# Nanobody design against a pectinesterase inhibitor domain-containing protein

Target, a pectinesterase inhibitor domain-containing protein from Rosales: MASFKFPKHTLLNFLLLLFALSQSFYQLSRLVAADNKLIEIVCHETDMPEVCVQCLTSDPGAETADRLGLTNIVVNCLDNHASSLESNMSNMSSVYKDRSTKKVLLGCSKRYLASKKDLLAAIVSLKSGQFDDAETLVTTTLDRHMSCLKRIKMHKEVKISSKLAYKMKIFEDLCQIADRIIERL

Starting nanobody (numbering is sequential along each chain): QVQLQESGGGLVQAGGSLRLSCAASGRTSILNVMGWFRQAPGKEREFVTAINLRSGSTNYADSVKGRFTISRDNAKNTAYLQMNSLKPEDTAVYYCAGRKLADLSSLEFFRYWGQGTQVTVSS

Folding the sequences together gives this model.
Amino acid sequence: MASFKFPKHTLLNFLLLLFALSQSFYQLSRLVAADNKLIEIVCHETDMPEVCVQCLTSDPGAETADRLGLTNIVVNCLDNHASSLESNMSNMSSVYKDRSTKKVLLGCSKRYLASKKDLLAAIVSLKSGQFDDAETLVTTTLDRHMSCLKRIKMHKEVKISSKLAYKMKIFEDLCQIADRIIERL
Amino acid sequence: QVQLQESGGGLVQAGGSLRLSCAASGRTSILNVMGWFRQAPGKEREFVTAINLRSGSTNYADSVKGRFTISRDNAKNTAYLQMNSLKPEDTAVYYCAGRKLADLSSLEFFRYWGQGTQVTVSS
Repeated sequence: MASFKFPKHTLLNFLLLLFALSQSFYQLSRLVAADNKLIEIVCHETDMPEVCVQCLTSDPGAETADRLGLTNIVVNCLDNHASSLESNMSNMSSVYKDRSTKKVLLGCSKRYLASKKDLLAAIVSLKSGQFDDAETLVTTTLDRHMSCLKRIKMHKEVKISSKLAYKMKIFEDLCQIADRIIERL
Repeated sequence: QVQLQESGGGLVQAGGSLRLSCAASGRTSILNVMGWFRQAPGKEREFVTAINLRSGSTNYADSVKGRFTISRDNAKNTAYLQMNSLKPEDTAVYYCAGRKLADLSSLEFFRYWGQGTQVTVSS
């Protein structure tokens, strides 16, 4: 009959591992609680706290991020929305036969594509501590969005669905949110 | 982040002139547009004029075209409003405003505001 022995140091090592794991969980819990409070603080500093919270809480990394990390998450929300708006404008342009209407919508698509390039550059600028450059790239993004809105409003044949109008409003709000957060870095 | 301070308001007779100044301080490198709004008693605040600080391009409300001139001195971070041929209906509190958005055709997104200066035009 085989005798099974537990070495004495195995029990000690197991207890040390349990202690180390509990310390790691305790530290993680403190970081998560602090980041939930930070999300509320940062979003309350904006004029659109609900849109801010919806963006930040959609990324599980937000609960452990500092202010710079939260800023990166907002810029990523902007990039995702810019992709959606670029595609929506391009798809709409293929539905219209009128060349003037197609030109307006393709112009909007190009503006959102250019904004995606600037938003990627803004992430790079944030990582290098170039906050003024990042803020400029975000305000340029807002400028392009407003130019698209004006061209559509001036071109009354273009019909914007309520779903697309909502996406455009959220993008506009996120530009302002990003600007306010970067301003305080 | 940016502070705006108006000066130059006062009492003037109809047909007269005033020059308003708006000095910007703080993080002024973020400003692309400075402008002026006004609010008469019991009325909504209305746009008067704005200037793109980079290009020098301007926009004027129809009610002030030909009478008012906006300019800037970027070395002093100051915008000026020269008001000529003043009328009693120009009586209002004049607010300096600033924003980051460069497009002059939008009246939105003026984030920075002065305290206002009273302009009174007597008949």

All structures and binding effects here come from a model, and none has been measured in the laboratory.

## p.Arg99Ile/p.Leu107Glu

These changes to the starting design, our first template, are predicted to be damaging. Neither CDR3 residue consistently touches the target beforehand, yet the variant cannot be placed reliably. Removing one charge and introducing another may disturb the loop itself, but the contacts offer no explanation.

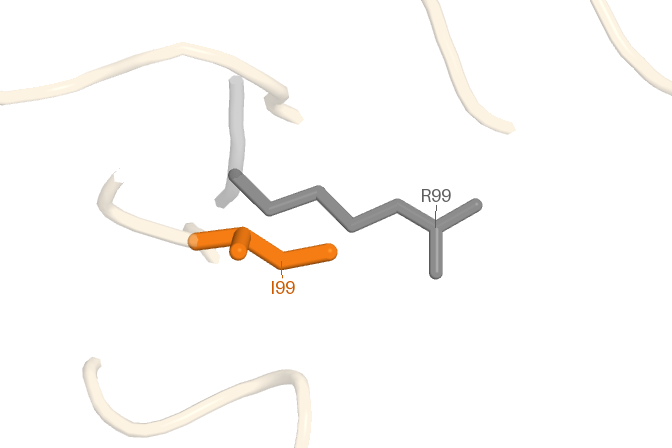
The p.Arg99Ile change, with no target residue near enough to draw; close-ups show old side chains in gray, new ones in orange and target residues in blue. Dashes in these pictures mark polar contacts in a single prediction; the discussion ignores those that don't recur across predictions.

## p.Ser106Glu/p.Tyr112Lys

The predicted effect of this CDR3 pair is negative. In the template, Tyr112 hydrogen-bonds to the target's Glu183, while Ser106 has no lasting partner. The variant's binding position is uncertain, so we cannot tell whether lysine replaces that bond or which change is responsible.

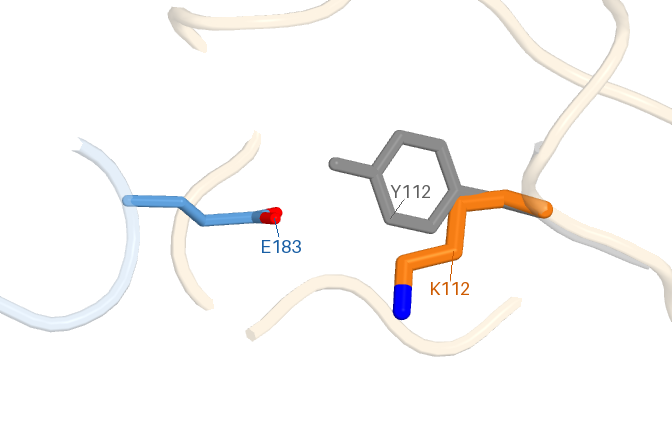
The p.Tyr112Lys change beside target Glu183, with the variant overlaid on the template's pose.

## p.Ala102Lys/p.Arg111His

Predicted affinity is lower for this variant. In the template's CDR3, the Ala102 backbone hydrogen-bonds to target Asp143, and Arg111 forms salt bridges with target Asp179 and Glu183 while lying against the similarly charged Arg180. Histidine is shorter and mostly neutral, and lysine adds bulk beside a backbone contact. Either could matter, but the model finds no dependable arrangement to inspect.

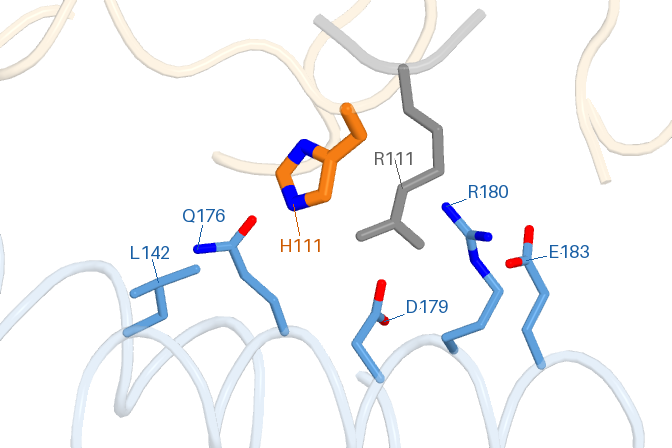
The p.Arg111His change near target Asp179, Arg180 and Glu183.

## p.Asn32Arg/p.Ser106Leu

This pair is predicted to be strongly advantageous, and it becomes the template. Neither original residue holds a steady contact. Now Leu106 in CDR3 rests against target Met146, a natural pairing of hydrophobic side chains, while Arg32 in CDR1 just grazes target Thr136.

Elsewhere, the binder's Ser29 and Ile30 engage target Asp132, and its Glu108 is no longer close to the like charge of target Glu172. Both loops appear better seated, although the gain cannot be divided between the changes.

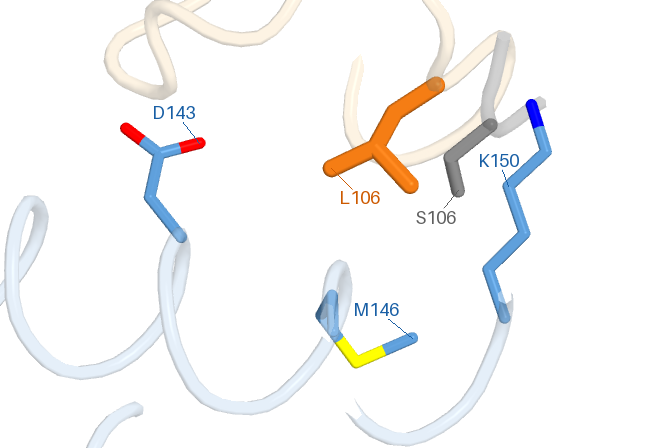
The p.Ser106Leu change beside target Asp143, Met146 and Lys150.

## p.Ser105Ile/p.Phe109Asn

Together, these CDR3 changes are predicted to be tolerated, with no clear gain, so the template stays. Ile105 gives up serine's hydrogen bonds to target Lys150 but lies along Lys150, Arg151 and Met154. Asn109 only brushes target Met146, whereas phenylalanine covers Leu142, Met146 and Gln176. The binder's Asp103 also gains polar contacts with target Ser147 and Arg151, so gains and losses may cancel.

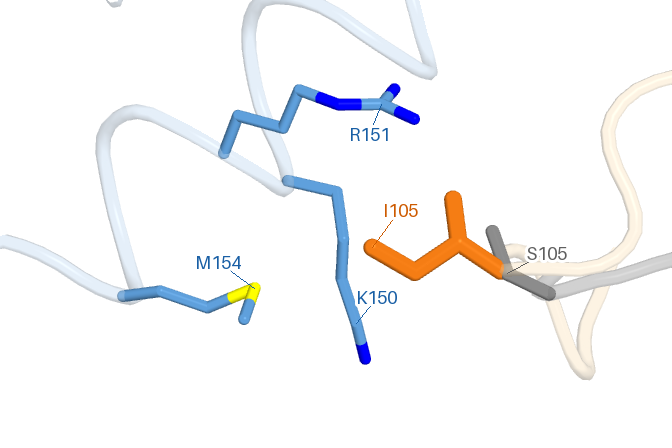
The p.Ser105Ile change with target Lys150, Arg151 and Met154.

## p.Ser29Arg

The predicted effect is positive, and this CDR1 change is carried forward. Serine's hydrogen bond to target Asp132 gives way to a salt bridge with neighboring Asp133. A long, positively charged side chain plausibly suits these adjacent acids, and because the change comes alone, the gain belongs to it.

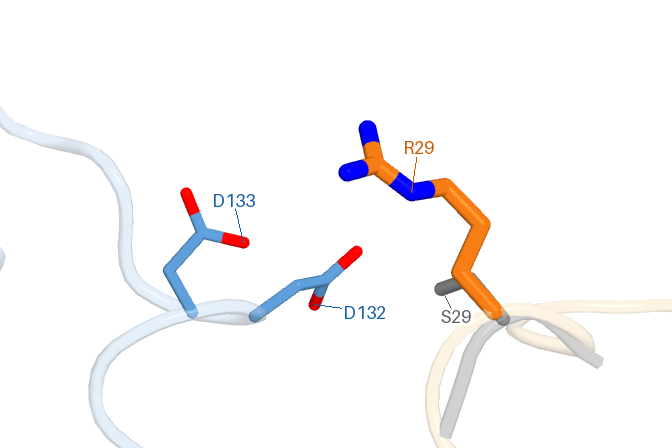
The p.Ser29Arg change near target Asp132 and Asp133.

## p.Lys100Tyr/p.Ser105Val

This variant is far inferior by the score, and its placement on the target is unreliable. In the template's CDR3, Lys100 forms salt bridges with target Glu135, Asp179 and Glu183, and Ser105 hydrogen-bonds to target Lys150. Tyrosine cannot balance that cluster of acids, and valine lacks a hydroxyl. Since isoleucine at 105 is accepted in another pairing, losing the lysine is the likelier cause, though it is not tested alone.

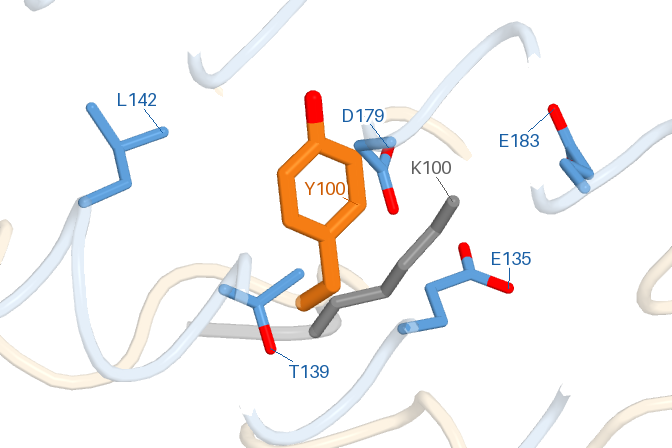
The p.Lys100Tyr change among target Glu135, Thr139, Asp179 and Glu183.

## p.Arg99Lys/p.Arg111Glu

Predicted affinity is higher, and both CDR3 changes enter the template. Position 99 stays positive and still has no regular target partner. Glu111 escapes arginine's repulsion with target Arg180, but forfeits the salt bridge to Asp179 and sits near the negative charges of Asp179 and Glu183.

Meanwhile, the binder's Asp103 gains a salt bridge to target Lys150 as Ser105 loses its backbone bond there. A shift in the loop may help, but these mixed contacts do not clearly explain the improvement.

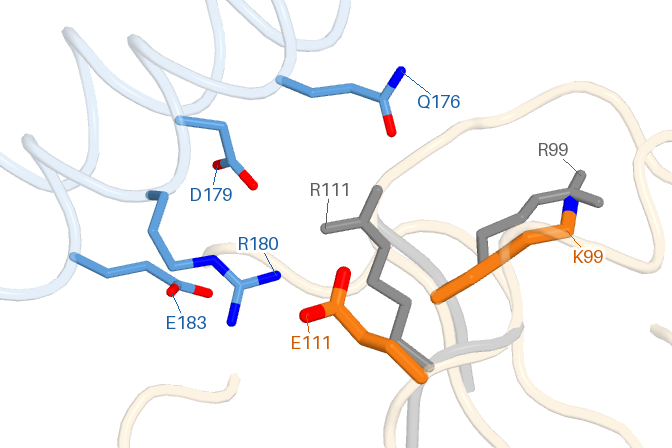
The p.Arg99Lys/p.Arg111Glu changes, with target Gln176, Asp179, Arg180 and Glu183.

## p.Leu107Pro

Proline at this CDR3 position is predicted to be tolerated, and the template is kept. Neither residue has a persistent target contact, and the loop seems to accommodate proline's restricted backbone. The binder's Arg29, which pairs with target Asp132 in the current template, loses that salt bridge without an evident cost.

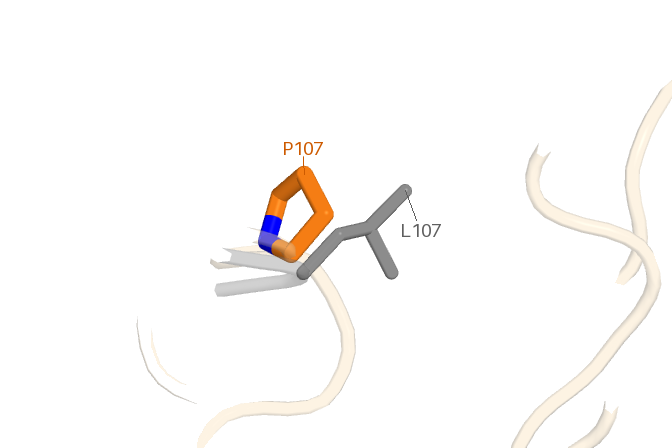
The p.Leu107Pro change, with no target residue close enough to show.

## p.Leu101Glu

This single CDR3 change is predicted to be severely damaging. Leu101 nestles against target Thr139, Leu142 and Asp143, and with glutamate the model no longer settles on a credible complex. The likely reason is that a hydrophobic contact is replaced by a negative charge, which is costly to bury and would lie beside Asp143.

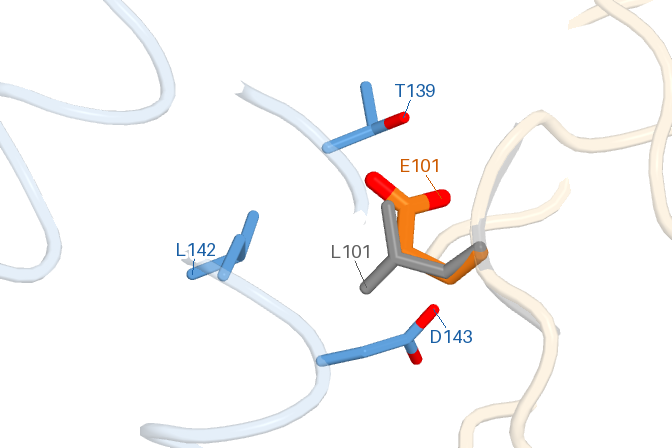
The p.Leu101Glu change, overlaid on the template's pose, with target Thr139, Leu142 and Asp143.

## p.Leu106Val

Valine is inferior to leucine by the score. It keeps this CDR3 position hydrophobic but scarcely reaches target Met146. The binder also loses the contact of Ile30 with target Glu135 and the salt bridge of Asp103 with target Lys150, although Ser105 now leans on that lysine. Side-chain reach appears to matter here.

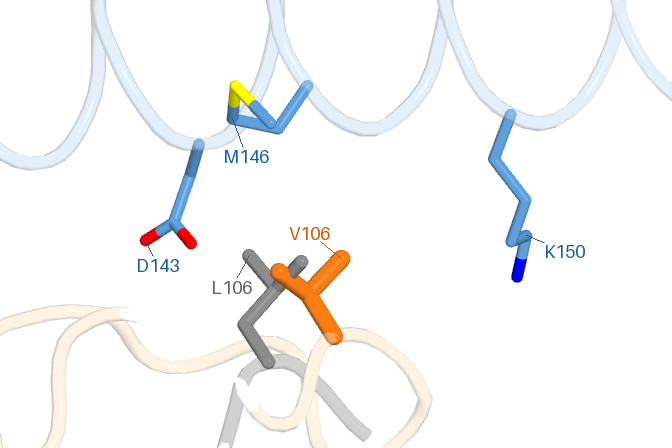
The p.Leu106Val change near target Met146, with Asp143 and Lys150.

## p.Arg32Lys/p.Tyr112Phe

The predicted effect is neutral, leaving the template as it is. In CDR1, Lys32 hydrogen-bonds to target Thr140 and forms a salt bridge with Asp143, where arginine only skims Thr136 and Thr140. In CDR3, Phe112 lacks the hydroxyl that bonds to target Glu183. The binder's Arg29 salt bridge and Asp103 backbone bond also disappear, so the new contacts may merely offset the losses.

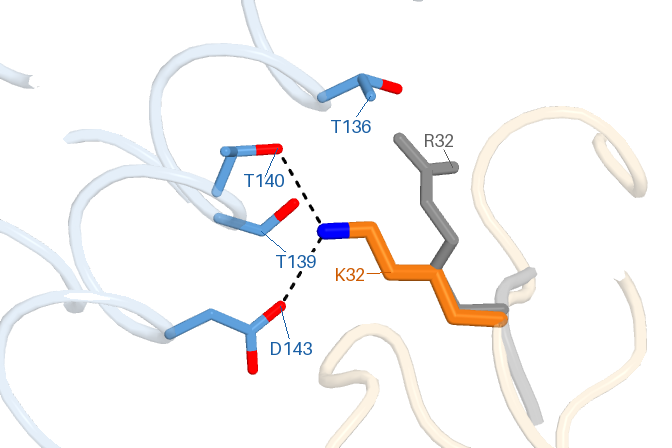
The p.Arg32Lys change with target Thr136, Thr139, Thr140 and Asp143.

## p.Leu106Ser/p.Glu111Arg

Restoring these two starting residues in CDR3 gives lower predicted affinity. Ser106 retains only a glancing contact with target Met146. Arg111 removes glutamate's like-charge pairings and hydrogen-bonds to target Gln176, without recovering its earlier salt bridges. The result agrees with the cost of shortening Leu106 to valine, but it does not isolate position 111.

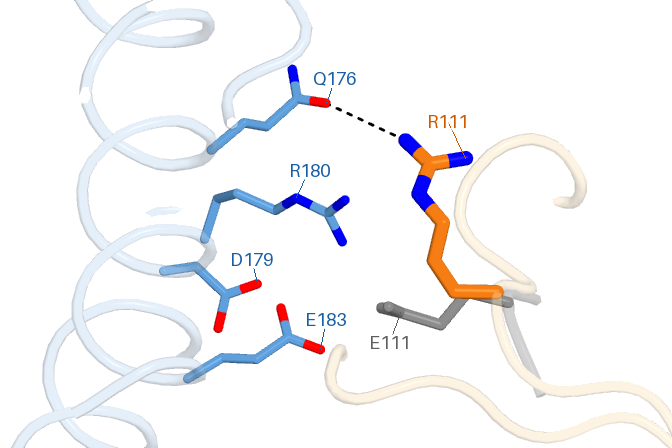
The p.Glu111Arg change near target Gln176, Asp179, Arg180 and Glu183.

## p.Ile30Tyr/p.Arg32Ser

The predicted effect of this CDR1 pair is strongly negative. Tyr30 keeps isoleucine's contact with target Asp132 and Glu135 and adds hydrogen bonds to both, while Ser32 loses arginine's light touch on Thr136 and Thr140.

Despite some new contacts in CDR3, the binder loses the salt bridges from Arg27 to target Glu135 and from Asp103 to target Lys150. The bulky ring may displace its neighbors, or the positive charge at 32 may be missed. Extra hydrogen bonds do not guarantee a better design.

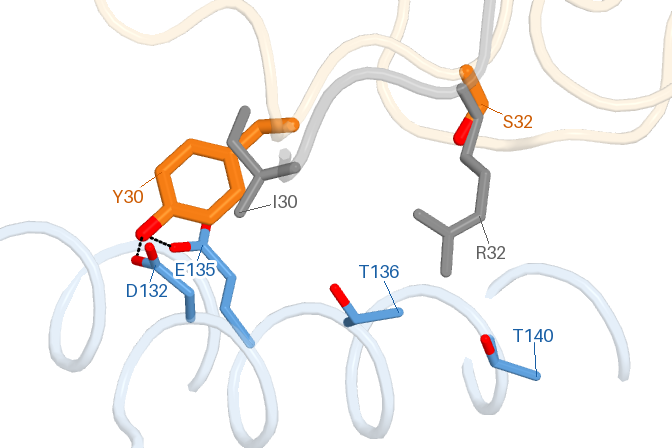
The p.Ile30Tyr/p.Arg32Ser changes with target Asp132, Glu135, Thr136 and Thr140.

## p.Arg54Gly/p.Leu101Tyr

Predicted affinity is much lower. Gly54 in CDR2 drops arginine's marginal contact with target Thr136. Tyr101 in CDR3 occupies leucine's site on target Thr139, Leu142 and Asp143, and adds a hydrogen bond to Asp179.

However, the binder's Lys100 trades its packing on target Thr139 for a backbone bond, and Ile30 leaves target Glu135. Tyrosine may be too large for the site, although glycine's flexibility could also contribute.

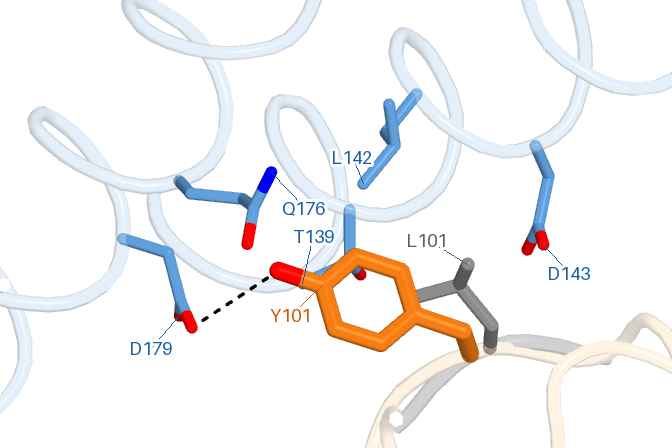
The p.Leu101Tyr change with target Thr139, Leu142, Asp143 and Asp179.

## p.Arg54Pro

This CDR2 change is predicted to be tolerated, and the template is unchanged. Proline loses the faint contact with target Thr136, which suggests that arginine contributes little here. That points toward Tyr101 as the problem in the preceding variant, though proline and glycine affect a backbone very differently.

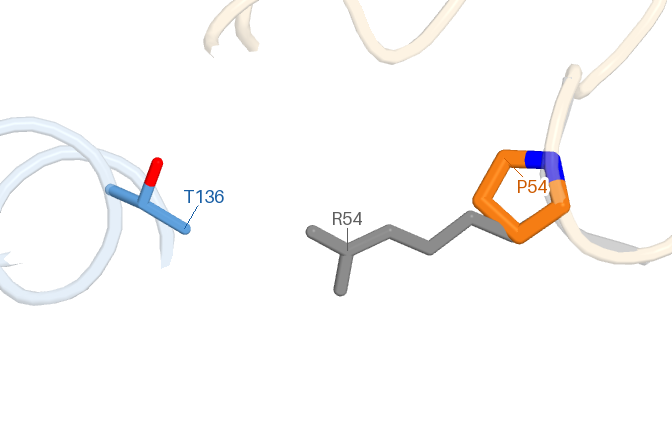
The p.Arg54Pro change near target Thr136.

## p.Arg32Lys/p.Ala102Glu

This variant is about level with the template by the score and is not adopted. Lys32 in CDR1 again bonds to target Thr140 and Asp143. Glu102 in CDR3 preserves the backbone hydrogen bond to Asp143 but presses a negative side chain against that same acid. The binder's Asp103 backbone bond to Asp143 and Ser105 bond to target Lys150 are lost, perhaps cancelling any benefit from lysine.

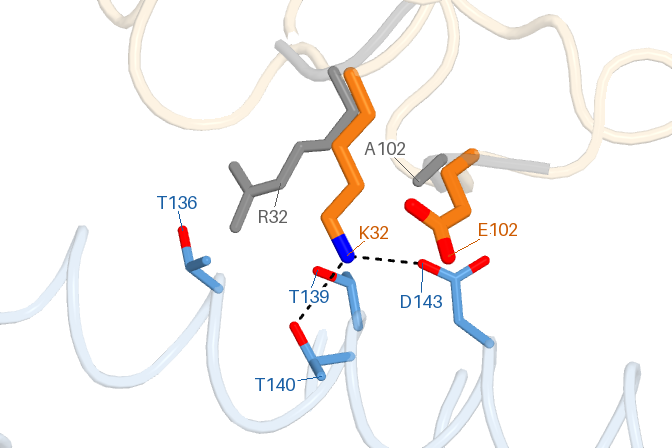
The p.Arg32Lys/p.Ala102Glu changes with target Thr136, Thr139, Thr140 and Asp143.

## The resulting design

The best design carries p.Ser29Arg/p.Asn32Arg/p.Arg99Lys/p.Ser106Leu/p.Arg111Glu. It is far superior to the start by the score, and its interface is modelled with confidence.

Final sequence: QVQLQESGGGLVQAGGSLRLSCAASGRTRILRVMGWFRQAPGKEREFVTAINLRSGSTNYADSVKGRFTISRDNAKNTAYLQMNSLKPEDTAVYYCAGKKLADLSLLEFFEYWGQGTQVTVSS

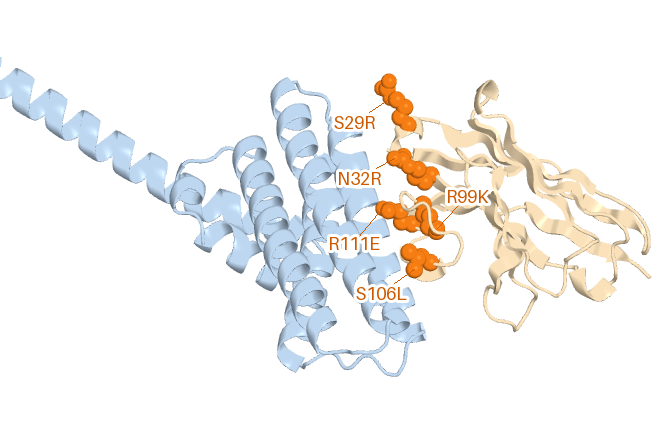
The whole final complex, with the target in pale blue, the binder in pale orange and side chains that differ from the start as orange spheres.

## What this target wants from a binder

The predictions favor positive charges placed against the acids of this helical surface. The binder's Lys100 meets target Glu135, Asp179 and Glu183, while Arg27 and Arg29 serve the patch around target Asp132, with Ile30 resting alongside. Arginine and lysine both appear acceptable at binder position 32.

They also favor well-fitted hydrophobic side chains: Leu101 against target Thr139, Leu142 and Asp143, and Leu106 against target Met146. The binder's Phe109 covers the same patch, though it can be replaced in one pairing. Polar contacts complete the interface. The backbone at binder positions 102 and 103 bonds to target Asp143, Asp103 and Ser105 hold target Lys150, and Tyr112 reaches target Glu183.

The predictions argue against an acid at binder position 101 or a shorter side chain at 106. With less certainty, because the changes come in pairs, they also disfavor tyrosine at 30, 100 or 101. Positions 54 and 107 both accept proline. Glu111 is retained despite its acidic neighbors on the target, but it is never tested alone, so it gives no general reason to place like charges together.